# Fitting a minibinder to an acyl carrier protein

The site on this acyl carrier protein from Streptomycetaceae mixes greasy side chains with acidic ones along a helix and its neighboring loops. A binder must cover the former without stranding the latter away from water or a polar partner.

Target sequence: MTTTRYAHLTHRLVHKFQVDPAVIHPEASLSDLELDSLAVVELTMTLQDDWGISLDNSETPPGTTLSQLLSMAAQAPPLNP

Starting binder, 76 residues: SFMMEFQVAFLFNYAKKFPDPYQEVTDENVESVMYETGLKMLPSEEETLEFIRENKELMKRKAEELKIRMRRRAAQ

Backbone model:
């Protein structure tokens, strides 16, 4: 995934989800970032809206790493109905 | 943990099936989404039904909080 989307994701994690930037790196899982269930779902919905893509809940479990999330986003179908 | 994984799957499925931020969270809708989620994550229907009986109140509270967050997003 491009540096642009990683930078976007990092910005959202820090500013919307209050994640400590020191723990953000591509191999960190969503659970490593200490996001609770509502935060994980809200992040997913935020990225769907921001990037116009459809993400599946079966592919974003708490053990998903940020690099995996970006890879999934690159392969995701459009959000459009 | 399994409970964390279930909550994430349930909440995502709930938001997708009931996307209107202002739609009421009902017992019936919570049970329905727990059922479809549980069939994918638990070994059997019997275990899924038992999990629903034990955890419906928790999942309903999570779904209600989800709708609060969805309303905030819609109102921005």
């Amino acid at each position: 995934m491009t540096t642009t989307r990683y930078a976007h994701l990092t910005h959202r994690l820090v500013h919307k989800f209050q994640v400590d930037p020191a723990v953000i790196h591509p191999e960190a899982s969503l659970s490593d970032l200490e996001l609770d269930s509502l935060a994980v779902v809200e992040l997913t919905m935020t990225l769907q809206d921001d990037w116009g893509i459809s993400l599946d809940n079966s592919e974003t479990p708490p053990g998903t790493t940020l690099s995996q999330l970006l890879s999934m986003a690159a392969q995701a179908p459009p959000l459009n109905p | 943990s399994f409970m964390m994984e279930f909550q994430v799957a349930f909440l995502f499925n709930y938001a997708k099936k009931f996307p209107d931020p202002y739609q009421e969270v009902t017992d019936e809708n919570v049970e329905s989404v727990m059922y479809e989620t549980g069939l994918k994550m638990l070994p059997s229907e019997e275990e899924t039904l038992e999990f629903i009986r034990e955890n419906k109140e928790l999942m309903k509270r999570k779904a209600e909080e989800l709708k609060i967050r969805m309303r905030r997003r819609a109102a921005q």

All structures and outcomes here are computed by a model, so they are plausible but untested. Each round mutates the template, the best design so far, which is initially the starting binder. Mutations always refer to the binder.

## Round 1: K62G and M70G

Q: What is the call on K62G with M70G: keep, cut or indifferent?

A: Cut; predicted binding worsens sharply. In helix 3, M70 rests against target M45, a contact glycine loses, while position 62 only grazes the target either way. Lost packing and a floppier helix could both contribute, but the mutations' effects cannot be separated.

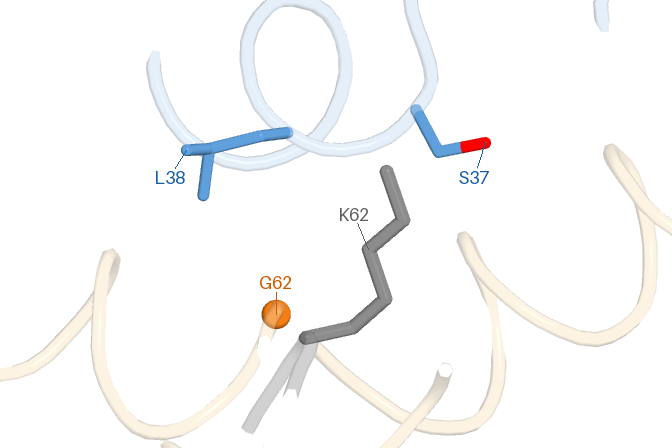
K62G beside target S37 and L38, with the old side chain gray, the new residue orange and the target blue. Here and below, any dashes link polar atoms that lie close in one sampled model; the description keeps to bonds found in a majority of the models.

## Round 2: K17Q

Q: Is the binder improved by K17Q?

A: It appears not; predicted binding hardly changes, and the template stays. Neither side chain at this helix 1 position keeps contact with the target.

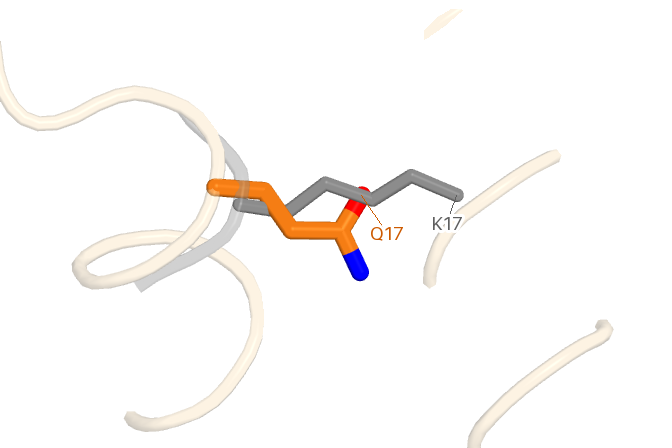
K17Q, with no target residue close enough to draw.

## Round 3: R73F

Q: Does R73F weaken or strengthen binding?

A: It weakens it in the model and is dropped. R73, in helix 3, forms a salt bridge with target D49, despite sitting near the positive target K16. Phenylalanine merely leans on D49, so losing the charge pair probably outweighs any relief from repulsion.

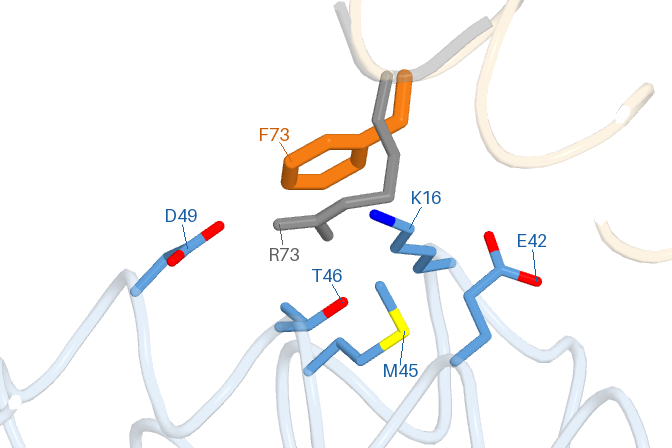
R73F with target K16, E42, M45, T46 and D49.

## Round 4: L11Y

Q: Does the L11Y variant hold the target as well as before?

A: No, its predicted hold is far weaker, so leucine stays. Both residues sit in helix 1 against target S37, L38 and V41. The larger ring may fit poorly there: neighboring binder F12 trades target D56 for V41.

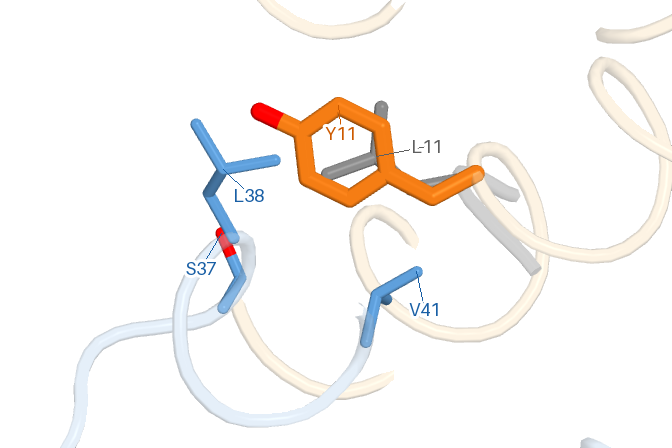
L11Y with target S37, L38 and V41.

## Round 5: M4Y and Q7L

Q: Does M4Y with Q7L improve binding, or is it a liability?

A: The pair is a predicted liability and is discarded. Tyrosine keeps methionine's contacts with target D36, S37 and P62, but leucine cannot make glutamine's hydrogen bond to S37. Nearby E5, V8 and L11 in binder helix 1 also lose some packing. Either mutation could be responsible.

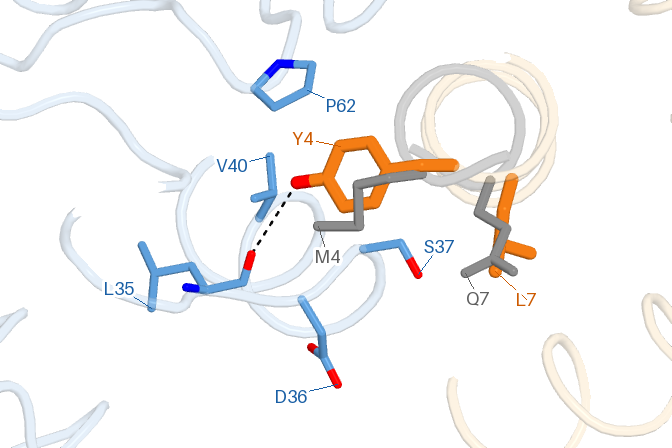
M4Y and Q7L with target L35, D36, S37, V40 and P62.

## Round 6: L11N and K62Y

Q: Is L11N with K62Y likely to harm binding?

A: Yes, severely by prediction, so the template stands. The model cannot place this variant reliably, leaving its contacts unknown. Polar asparagine seems ill suited to target L38 and V41, though tyrosine at the interface's edge may share the blame.

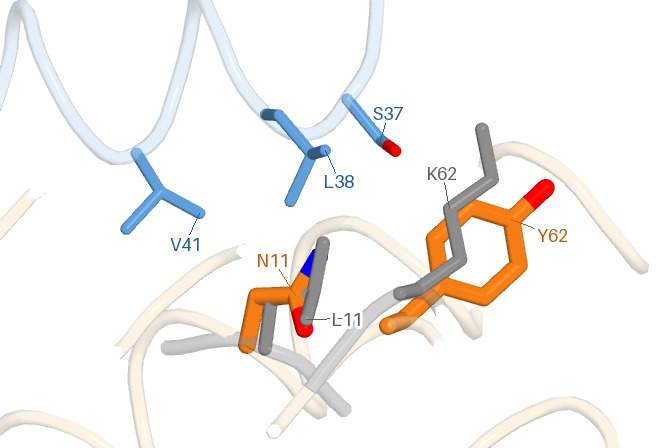
L11N and K62Y with target S37, L38 and V41.

## Round 7: V8A and K62L

Q: Keep, cut or shrug at V8A with K62L?

A: Cut; computed binding falls steeply. V8, in helix 1, gives up its packing on target S37 and V40, and alanine makes a backbone hydrogen bond to N57 instead. L62 only brushes target L38. Binder Q7 loses its bond to S37 and R69 gains a salt bridge to target D36, suggesting that the two mutations together shift the binder.

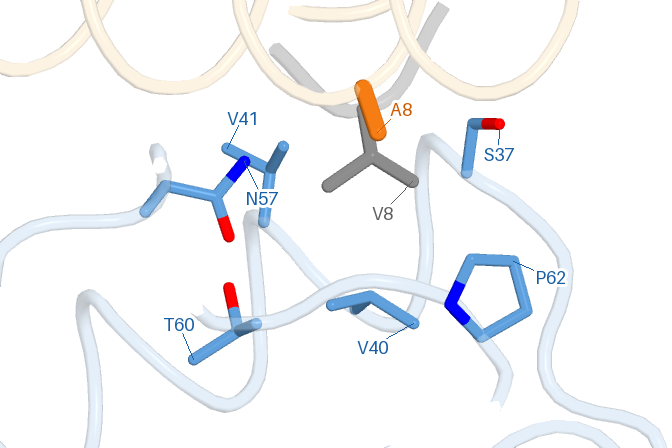
V8A with target S37, V40, V41, N57, T60 and P62.

## Round 8: R69K

Q: Does R69K make this a better binder?

A: Apparently not; predicted binding is level, and arginine stays. Lysine reproduces this helix 3 residue's packing on target L38 and E42 and its salt bridge to E42. Either long, positive side chain seems to serve.

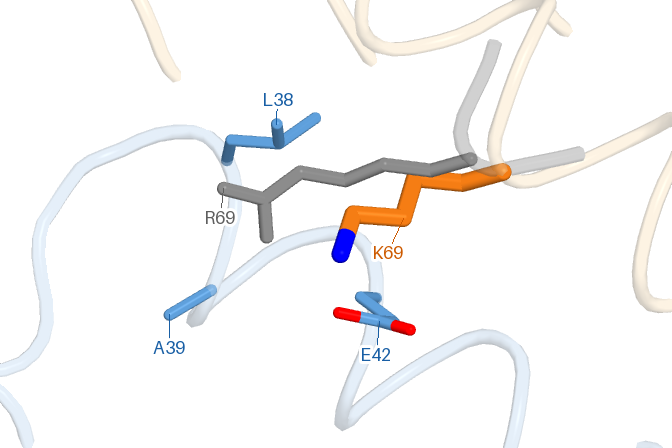
R69K with target L38, A39 and E42.

## Round 9: Q7E and N29D

Q: Do Q7E and N29D weaken or strengthen binding?

A: They strengthen it in the model, and the pair enters the template. E7 keeps glutamine's packing and hydrogen bond with target S37, and a carboxylate may accept that bond more strongly. Position 29, in helix 2, has no lasting target contact before or after. Binder L66 also gains contact with target V41. Neither mutation can be credited alone.

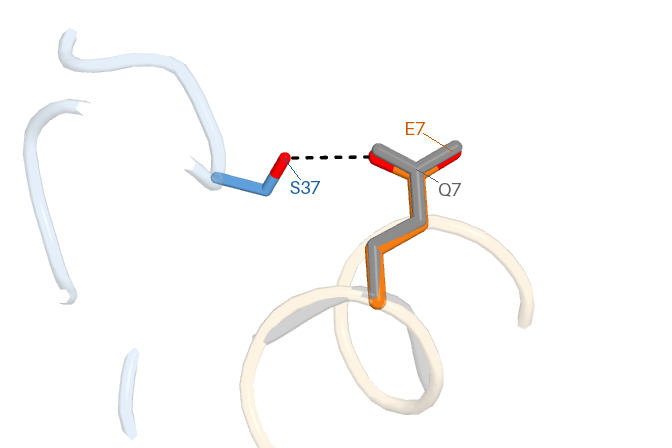
Q7E with target S37.

## Round 10: Q23E

Q: Does the Q23E variant hold on as well as the template?

A: Yes, about as well by prediction, and it is not adopted. Neither version of this loop residue engages the target. Binder L66 and R69 lose some packing, at no evident cost.

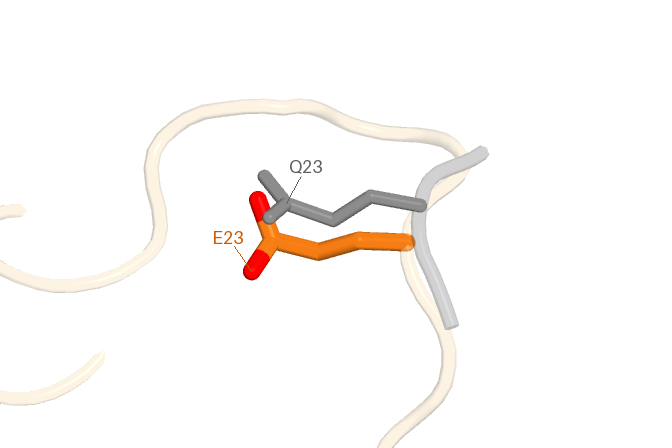
Q23E, with no target residue near enough to show.

## Round 11: K16R and A75L

Q: Is K16R with A75L a help or a liability?

A: Neither; the predicted effect is neutral, and the template is unchanged. Binder K16, in helix 1, has no steady partner here, and arginine only skims target N57. Position 75, ending helix 3, stays out of contact.

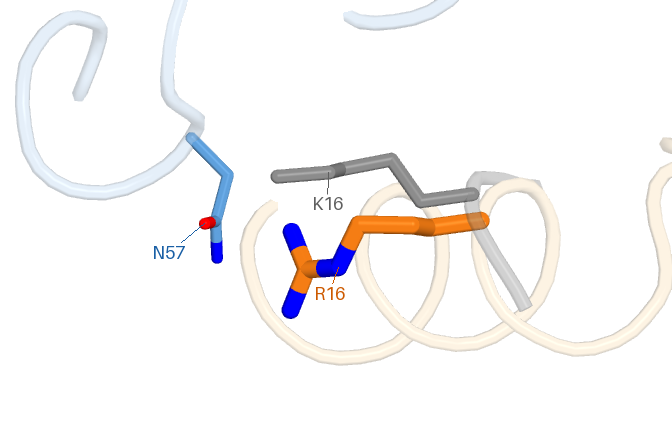
K16R with target N57.

## Round 12: L11I

Q: Is L11I likely to be harmful?

A: Yes, predicted binding is much worse, and it is rejected. Isoleucine still meets target S37, L38 and V41, but binder F12, L66 and M70 lose their packing on target T44, V41 and M45, respectively. Branching next to the backbone may change how both helices sit. Together with tyrosine's result, this suggests shape matters beyond greasiness.

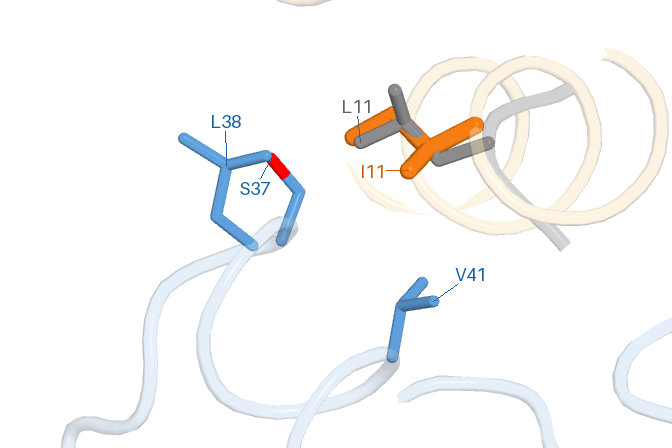
L11I with target S37, L38 and V41.

## Round 13: F12W

Q: What is the call on F12W?

A: Keep; predicted binding improves, and W12 joins the template. In helix 1, phenylalanine lies against target T44, L55, D56 and N57. Tryptophan retains T44 and L55 and exchanges the other two for V41 and Q48. Its broader ring probably covers the target helix better.

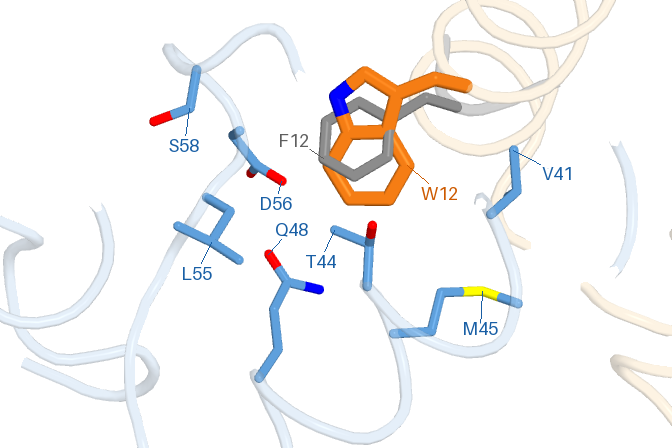
F12W with target V41, T44, M45, Q48, L55, D56 and S58.

## Round 14: W12T and K16Y

Q: Is the binder improved by W12T with K16Y?

A: It appears not; modelled binding is far worse, and both are dropped. Small threonine abandons tryptophan's contacts and reaches only target N57. In this template, binder K16 rests on target D56 and hydrogen bonds to its backbone, which tyrosine does not. Either loss could matter.

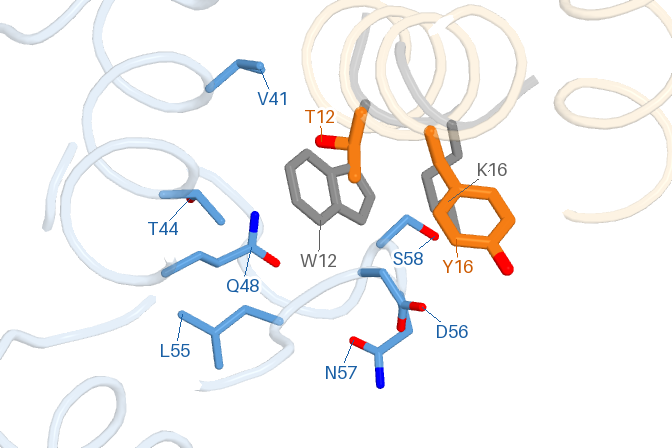
W12T and K16Y with target V41, T44, Q48, L55, D56, N57 and S58.

## Round 15: E7D and L11A

Q: Do E7D and L11A weaken or strengthen binding?

A: They weaken it greatly in the prediction, so the template stays. No trustworthy bound arrangement emerges. Both side chains shorten, plausibly straining position 7's bond to target S37 and uncovering L38 and V41, but their shares are unknown.

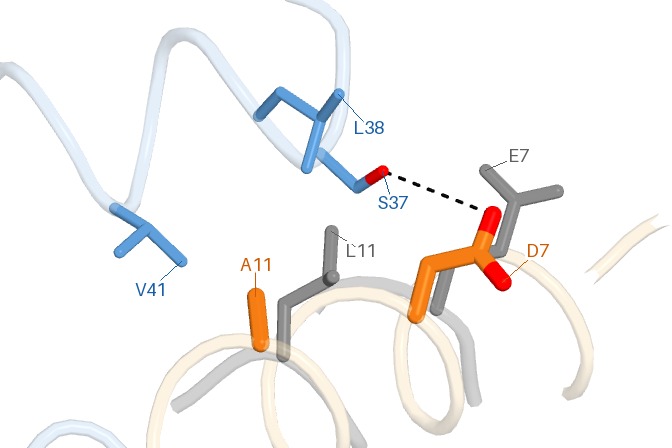
L11A and E7D with target S37, L38 and V41.

## Round 16: V8A

Q: Does the V8A variant hold on as well as before?

A: No, it is predicted to hold far less well, and valine remains. Alanine keeps target S37 but loses V40 and P62, which a backbone hydrogen bond to N57 apparently cannot offset. Binder R73 also loses its bond to target M45's backbone. V8A may therefore explain much of round 7, although the template differs.

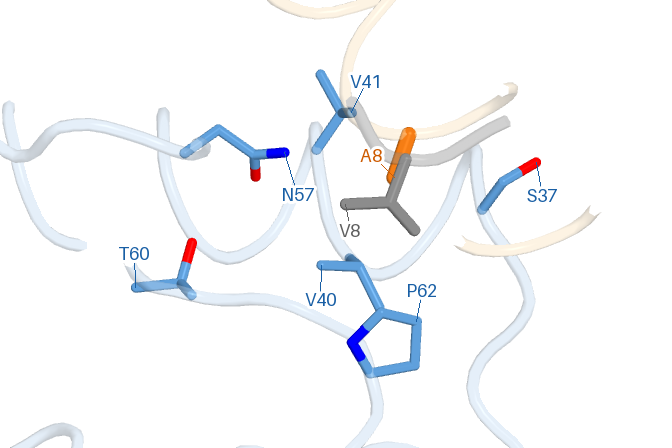
V8A with target S37, V40, V41, N57, T60 and P62.

## What this target wants

The best design carries Q7E, F12W and N29D. Its interface is modelled with confidence, and its predicted binding far exceeds the starting binder's.

Final sequence: SFMMEFEVAFLWNYAKKFPDPYQEVTDEDVESVMYETGLKMLPSEEETLEFIRENKELMKRKAEELKIRMRRRAAQ

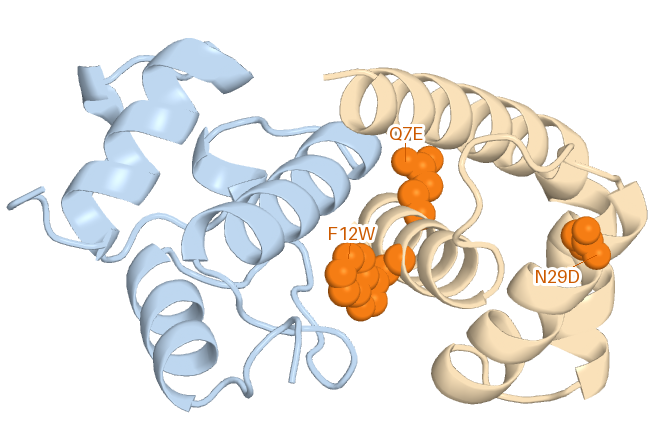
The final complex, with the target pale blue, the binder pale orange and the changed side chains as orange spheres.

The predictions favor a closely fitted hydrophobic strip on binder helix 1: valine at 8 against target V40 and P62, leucine at 11 against L38 and V41, and tryptophan at 12 across V41, T44, Q48 and L55. A hydrogen bond partner for target S37 at position 7 and methionine at 70 against target M45 also seem useful, though neither is tested alone.

On helix 3, they favor positive charges facing the target's acids: arginine or lysine at 69 for E42, and arginine at 73 for D49. They argue against shrinking position 8, putting tyrosine or isoleucine at 11, or replacing the charge at 73 with phenylalanine.